# Substitutions in a minibinder designed against FlgC

Target, the bacterial flagellar basal-body rod protein FlgC: MSFLTGMEVAASGLSAQRTRLDVTASNLANAETTRTAEGGPYQRRQVIFEARRAEDFGRQLDGAVRRVDVSDIEVDAVTPGRLVYDPGHPDADLEGYVQMPNVDVVEEMTEMVMASRSYEANATSFETLKNMAQRALSIG

Starting design, a 90-residue minibinder: DDEAKREFREAIEEFREALENGDDLFSSLLAMLHALWDIYREAREGEGPFSEEEAKELVFLYAKLFAAVFQGDSPETMLDLLNRMEEVVS

The predicted pose of the binder on its target:
Amino acid sequence: MSFLTGMEVAASGLSAQRTRLDVTASNLANAETTRTAEGGPYQRRQVIFEARRAEDFGRQLDGAVRRVDVSDIEVDAVTPGRLVYDPGHPDADLEGYVQMPNVDVVEEMTEMVMASRSYEANATSFETLKNMAQRALSIG
Amino acid sequence: DDEAKREFREAIEEFREALENGDDLFSSLLAMLHALWDIYREAREGEGPFSEEEAKELVFLYAKLFAAVFQGDSPETMLDLLNRMEEVVS
Repeated sequence: MSFLTGMEVAASGLSAQRTRLDVTASNLANAETTRTAEGGPYQRRQVIFEARRAEDFGRQLDGAVRRVDVSDIEVDAVTPGRLVYDPGHPDADLEGYVQMPNVDVVEEMTEMVMASRSYEANATSFETLKNMAQRALSIG
Repeated sequence: DDEAKREFREAIEEFREALENGDDLFSSLLAMLHALWDIYREAREGEGPFSEEEAKELVFLYAKLFAAVFQGDSPETMLDLLNRMEEVVS
């Protein structure tokens, strides 16, 4: 694998992790959003990744790029959020309960930190490979 | 403990300077996240200078700041969020 191929792989990872950071930040920012423009509480979003699709052509392609792509951002409409008793809340039902988003702060923070660490690892790999490519192109 | 608080304040100032200079904001966002993670973990365990409620408020404000950067919101929006963070950490 050439350094340029390795740099492309690292760059795809950077893009994927930036998207993961954005989605987790959006979930966290909306952890208490009880009414969206579409009605009802915010529903948690999750990133779906797709790794290498060239592997299904038998042996992986010669010089093939192994990348990580965001294949989808899915809404979790299945996991219920908390019901919170707050009869003074403008979105409270007739019994005084508010349907909260299905966002868990601990889980989203953990996910966000993991995405940050993965981003930094990809950035380090990219810089290392870039430096190696520059040395290979120069006499040095 | 007070190291995480200091690092978080330093990250706020680093972000503010990057914003004023028109520099890249992403690196200071990540520095801020790492300090915030330490604050959040400490608070959940009953340690450090912040209550769990205060740490969750910082998480909430950070998430809004991150979204503002990603969406390209106005510097005024970002400065307001930073000021609110400084109020919590003061």

The site on FlgC is mostly helical, with a nonpolar surface (L21, A25, L28, A29, V105, V106, M109, M112, V113) accompanied by charged residues such as R18, D22, E32 and E120. The binder meets it with helices 2 and 3. All structures and binding outcomes here are computed predictions, not measurements.

Each mutant is made from the best design so far, and its substitutions are carried forward only where stated. Substituted positions always belong to the binder.

## W37S

W37, in helix 2, lies against target M109, T110 and V113. We expect the mutant to bind on par with the starting design. Serine only grazes target M109 and V113, while binder F60 gains contact with target A31 and E32, which may offset the loss.

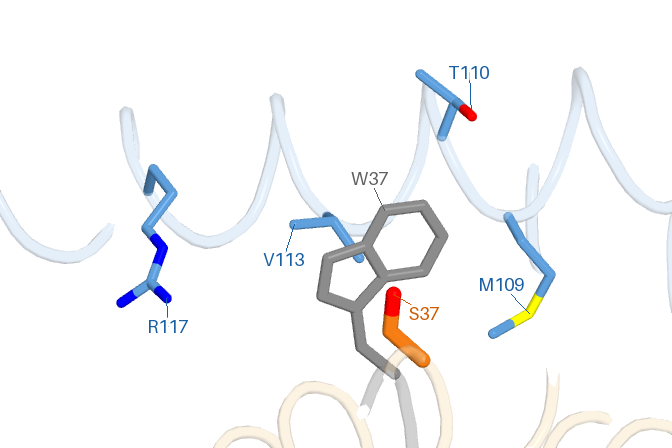
W37S near target M109, T110 and V113, with the old side chain gray, the new one orange and target residues blue. The close-ups each come from a single predicted structure, whose polar contacts are dashed; the text follows the consensus of the predictions, so the two can differ.

## F66H

F66, in helix 3, touches target L21, A25 and M112. The prediction for F66H is essentially no difference. Histidine keeps these contacts and hydrogen-bonds to target D22, perhaps repaying the cost of burying a more polar ring.

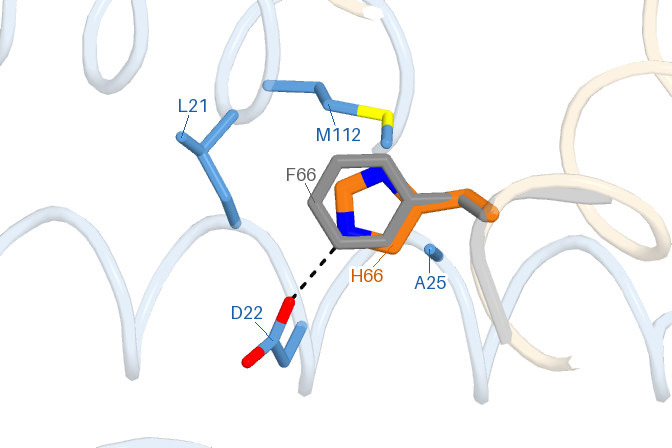
F66H with target L21, D22, A25 and M112.

## L33F, Y40G and R44K

In helix 2, L33 touches target M112 and V113, Y40 target V105 and V106, and R44 target V106. Modeled engagement is greatly reduced. The mutant has no reliable placement on FlgC, so contacts cannot single out a cause.

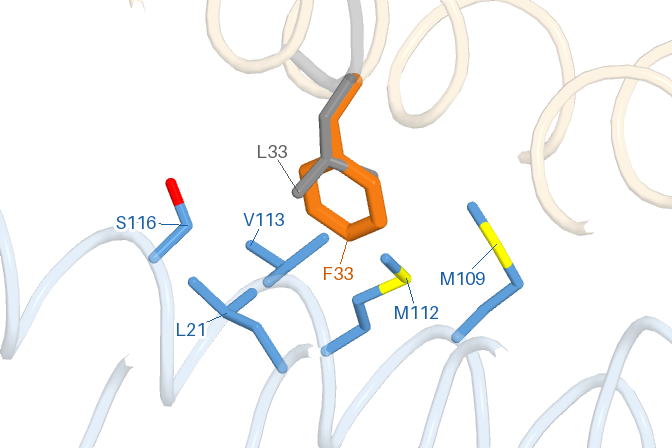
L33F overlaid on the earlier design's pose, near target M109, M112 and V113.

## F66I

The F66 ring rests on target L21, A25 and M112. With isoleucine swapped in, predicted binding is much weaker. Of these partners only A25 remains, although binder F60 picks up target E32. Since histidine is tolerated, the position probably needs the reach of a flat ring more than hydrophobicity alone.

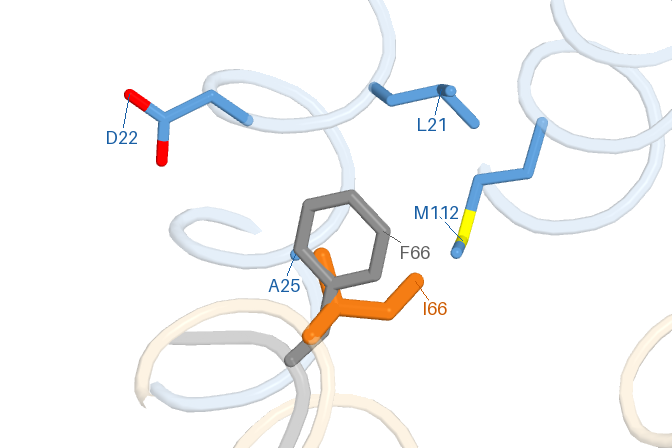
F66I with target L21, A25 and M112.

## V59M

V59, in helix 3, sits against target L28 and M109. The mutant's computed hold is far looser than that of the best design so far. Methionine keeps only M109, and contacts elsewhere with target V105, V106 and A29 disappear, suggesting that the longer chain disturbs the neighboring fit.

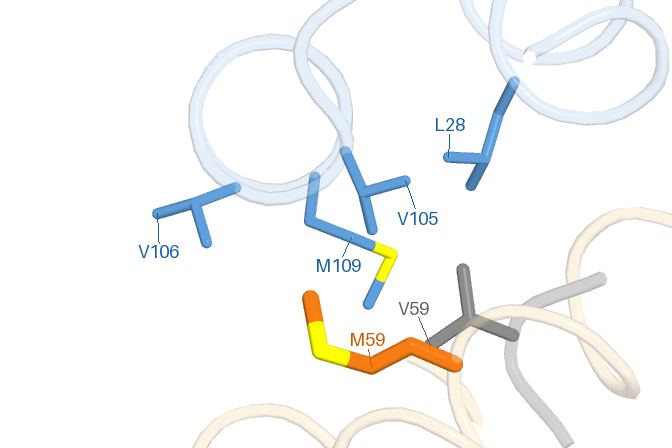
V59M with target L28, V105, V106 and M109.

## H34R

H34, in helix 2, hydrogen-bonds to target S116. The mutant is predicted to bind about as tightly as the best design so far. Arginine instead forms a salt bridge with target E120, apparently an even trade.

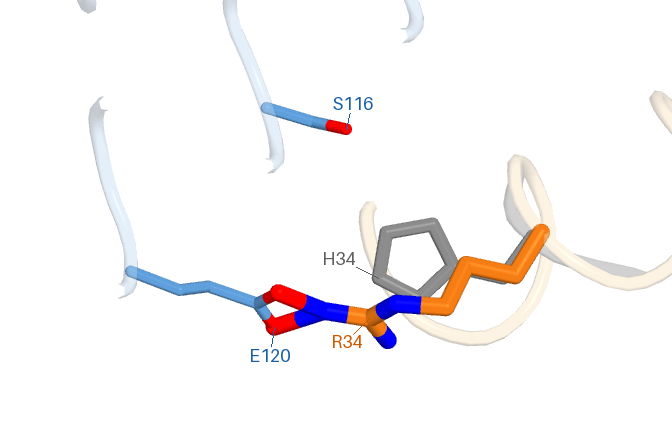
H34R with target S116 and E120.

## F70Y

F70, in helix 3, leans on target D22. We expect F70Y to leave binding about the same. Tyrosine keeps that contact, and its hydroxyl appears to find no partner.

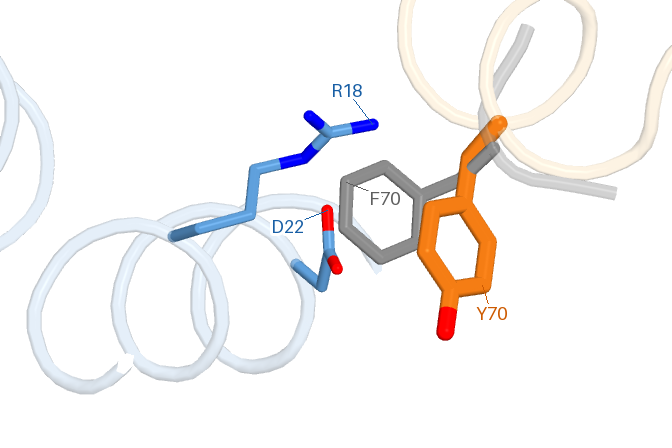
F70Y with target R18 and D22.

## F26D

F26, in helix 2, nestles against target R18, L21 and Y119. The prediction for F26D is much worse binding. Aspartate merely brushes Y119 and forms no salt bridge with R18. The lost ring probably outweighs a new contact between binder F60 and target E32.

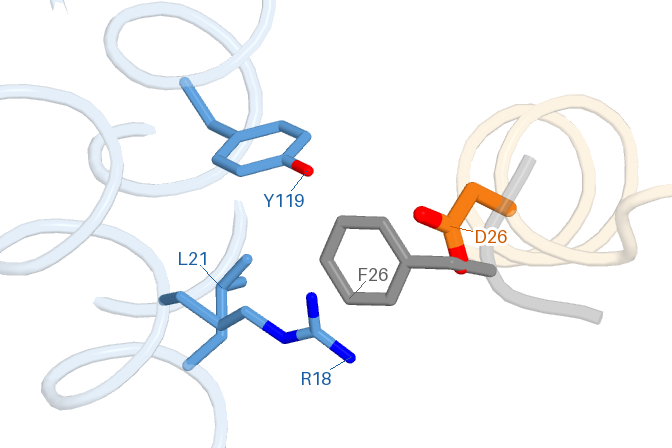
F26D with target R18, L21 and Y119.

## F26L, L36Q and A63I

F26 contacts target R18, L21 and Y119; L36, in helix 2, contacts target M109; and A63, in helix 3, contacts target L28 and A29. Modeled engagement falls sharply. No dependable bound arrangement emerges, leaving the lost ring, added polarity and added bulk all as possible causes.

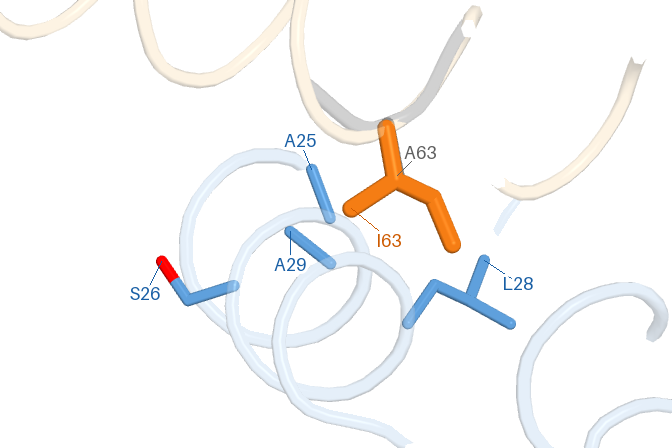
A63I overlaid on the earlier design's pose, near target A25, L28 and A29.

## L36G

L36 lies against target M109. Swapping in glycine gives a far weaker predicted binder. The position loses steady contact with FlgC, and binder F26 loses target R18. Glycine likely leaves a cavity and may also destabilize helix 2.

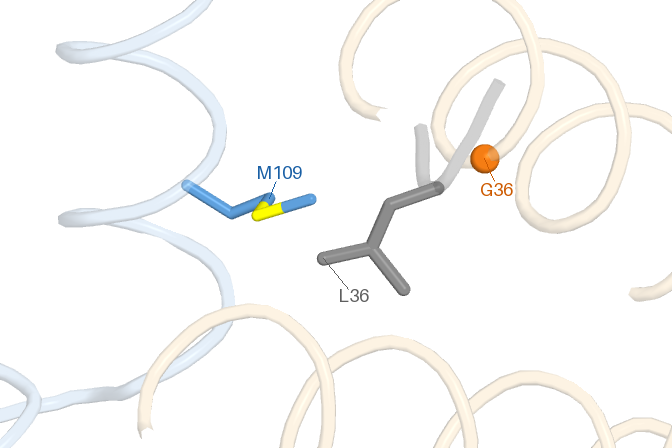
L36G with target M109.

## L30I, Y62F and K64Q

L30, in helix 2, touches target Y119. In helix 3, Y62 touches target M112 and K64 just reaches target A29. The mutant's computed hold is looser. I30 shifts to target S116 and binder V59 loses target L28, while F62 and Q64 keep their predecessors' contacts. The altered packing may explain the decline, but no substitution is tested alone.

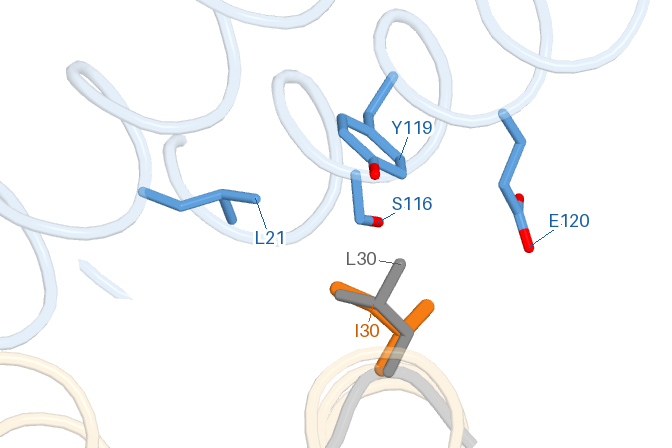
L30I with target S116 and Y119.

## L33K, V59T and Y62N

L33 contacts target M112 and V113, V59 target L28 and M109, and Y62 target M112. The mutant is predicted to bind far less tightly than the best design so far. Its position on FlgC is uncertain. Plausibly, these polar side chains cost too much to bury against a nonpolar surface.

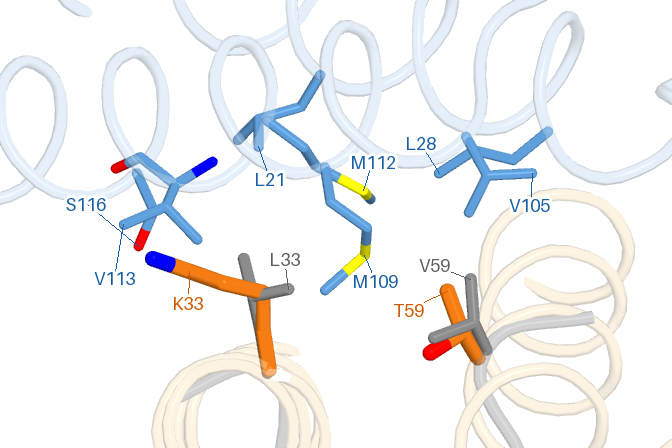
L33K and V59T overlaid on the earlier design's pose, near target L28, M109, M112 and V113.

## A63Y

The A63 methyl group sits against target L28 and A29. We expect much weaker binding with tyrosine. The model settles on no trustworthy complex, probably because the ring cannot fit where the helices approach closely.

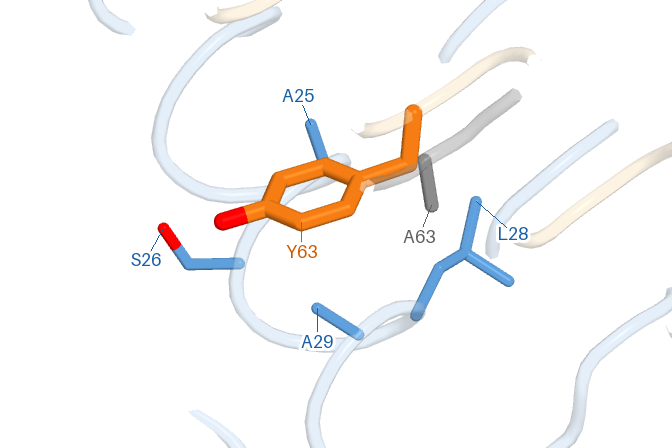
A63Y with target A25, L28 and A29.

## A63M

A flexible chain replaces the same methyl beside target L28 and A29. The prediction for A63M is much worse binding. The bound arrangement is again unresolved, suggesting that flexibility does not make up for excess size.

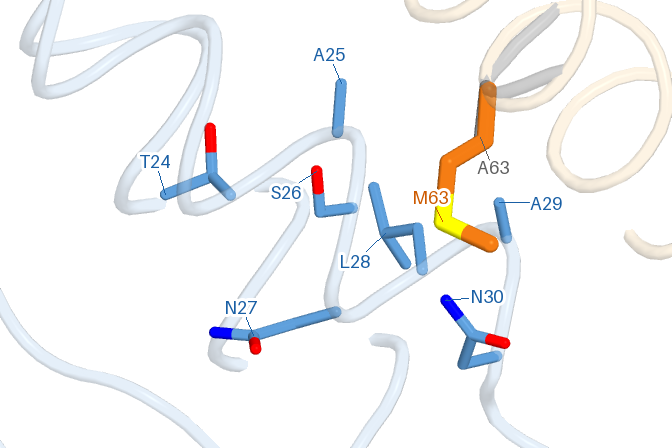
A63M overlaid on the earlier design's pose, near target A25, L28 and A29.

## F26Y

This substitution adds a hydroxyl to the ring touching target R18, L21 and Y119. Modeled engagement is reduced. Tyrosine keeps only Y119 and binder R44 loses target V106, although binder F60 gains target A31 and E32. The hydroxyl may displace the ring, while the surviving contact could explain why the loss is milder than with aspartate.

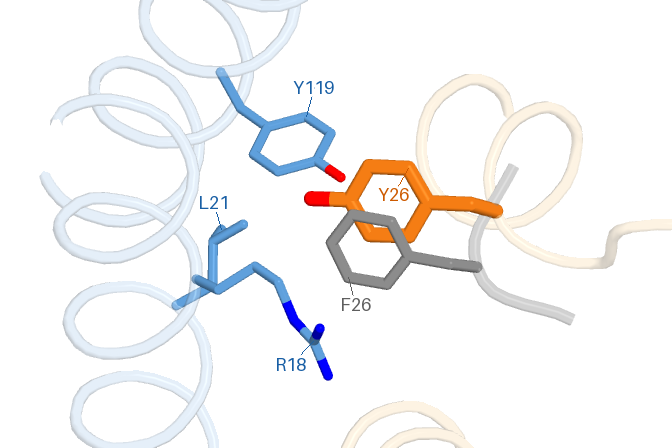
F26Y with target R18, L21 and Y119.

## Y40F

Y40 rests on target V105 and V106. Swapping in phenylalanine gives a stronger predicted binder. The ring keeps both valines and also reaches target M109, probably because it settles better into this nonpolar patch without a hydroxyl. Y40F is carried forward.

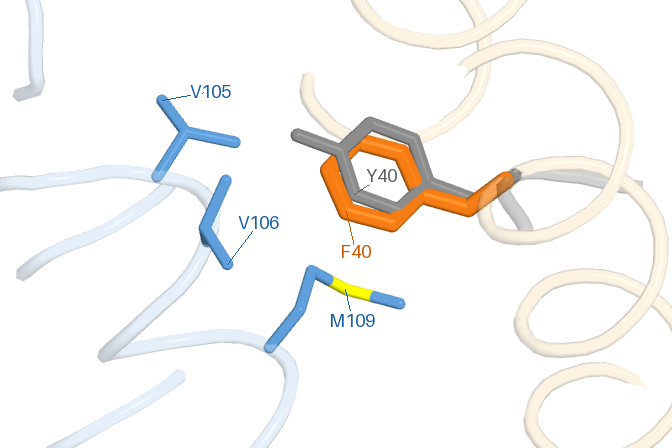
Y40F with target V105, V106 and M109.

## L33F, V59I and F60Y

In the Y40F design, L33 touches target M112 and V113, V59 target L28 and M109, and F60, in helix 3, target A31 and E32. The mutant's computed hold is far looser, and it cannot be placed reliably. Every substitution adds bulk, so crowding is plausible. L33F has now appeared in two poor combinations, but never alone.

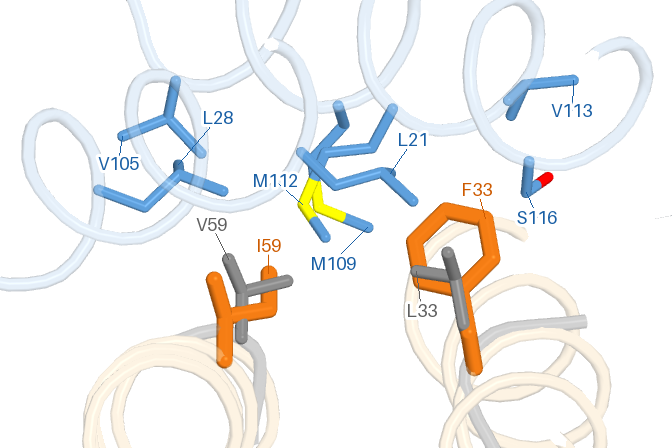
L33F and V59I with target L28, M109, M112 and V113.

## F60I, A63G and F70H

F60 contacts target A31 and E32; A63 now contacts target A25, L28 and A29; and F70 contacts target D22. The mutant is predicted to bind more tightly than the Y40F design.

I60 keeps its predecessor's partners, G63 only skims the target, and H70 adds a hydrogen bond to target D22. Binder L33 gains target M109, and binder K56 forms a salt bridge with target E32 while approaching the like-charged target R82. Smaller side chains may let helix 3 seat more favorably, and the new polar bonds may help, but the contributions cannot be separated. All three substitutions are carried forward.

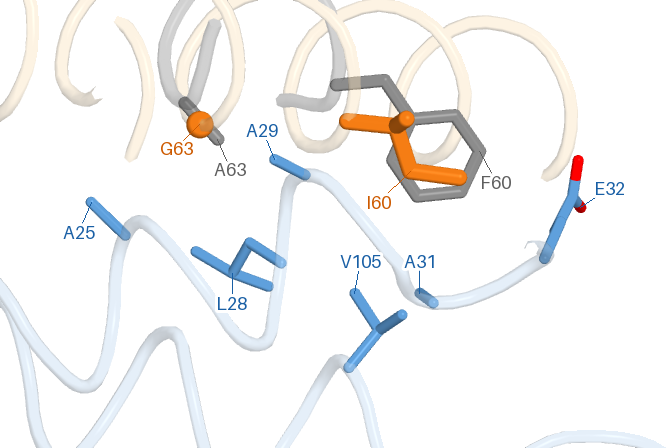
F60I and A63G with target A25, L28, A29, A31 and E32.

## H34D, S51T and F66H

H34 now hydrogen-bonds to target S116 and E120, loop residue S51 has no lasting target contact, and F66 touches target L21, D22, A25 and M112. We expect binding on par with the best design so far. D34 gives up the hydrogen bonds and sits near the like-charged target E120, T51 remains unengaged, and H66 keeps the nonpolar contacts while hydrogen-bonding to target D22. These effects may cancel or may each be small. The substitutions are not kept.

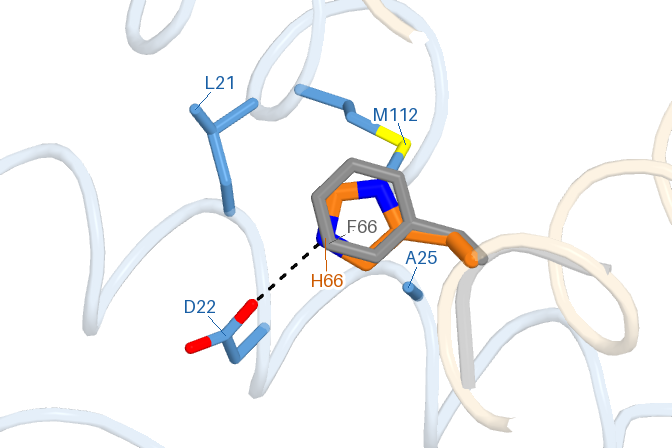
F66H with target L21, D22, A25 and M112.

## The design with Y40F, F60I, A63G and F70H

The best design overall carries these four substitutions. It is predicted to bind better than the start, and its interface is modeled with confidence.

Final sequence: DDEAKREFREAIEEFREALENGDDLFSSLLAMLHALWDIFREAREGEGPFSEEEAKELVILYGKLFAAVHQGDSPETMLDLLNRMEEVVS

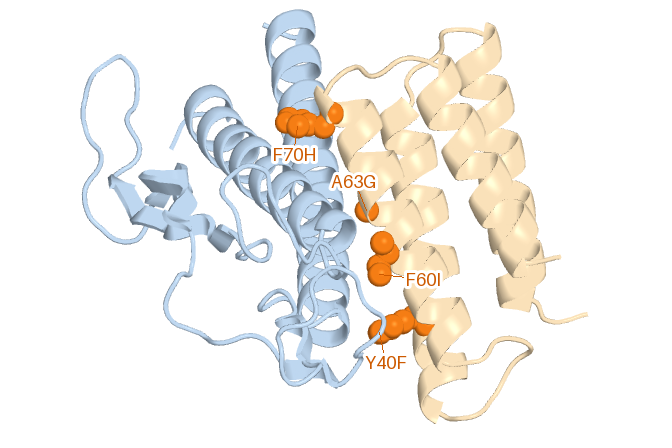
The final complex, with FlgC pale blue, the binder pale orange and side chains that differ from the start as orange spheres.

## What FlgC wants from a binder

The predictions favor a closely fitted nonpolar core. Binder L33, L36, F40 and V59 surround target M109, with phenylalanine preferred to tyrosine at 40. Beside target L21, binder position 26 does best with phenylalanine, and 66 favors a ring, either phenylalanine or histidine. Binder position 63, facing target L28 and A29, should stay as small as alanine or glycine.

Polar groups suit the site where they find partners: binder H70 with target D22, binder K56 with target E32, and histidine or arginine at 34 with target E120. The benefit of H70 is predicted only together with I60 and G63. Binder positions 34, 37 and 70 tolerate the single substitutions tried.

The predictions argue against bulk at binder position 63, methionine at 59, glycine at 36, isoleucine at 66, and aspartate or tyrosine at 26. They also disfavor the combined polar substitutions at 33, 59 and 62, which face the target's nonpolar center.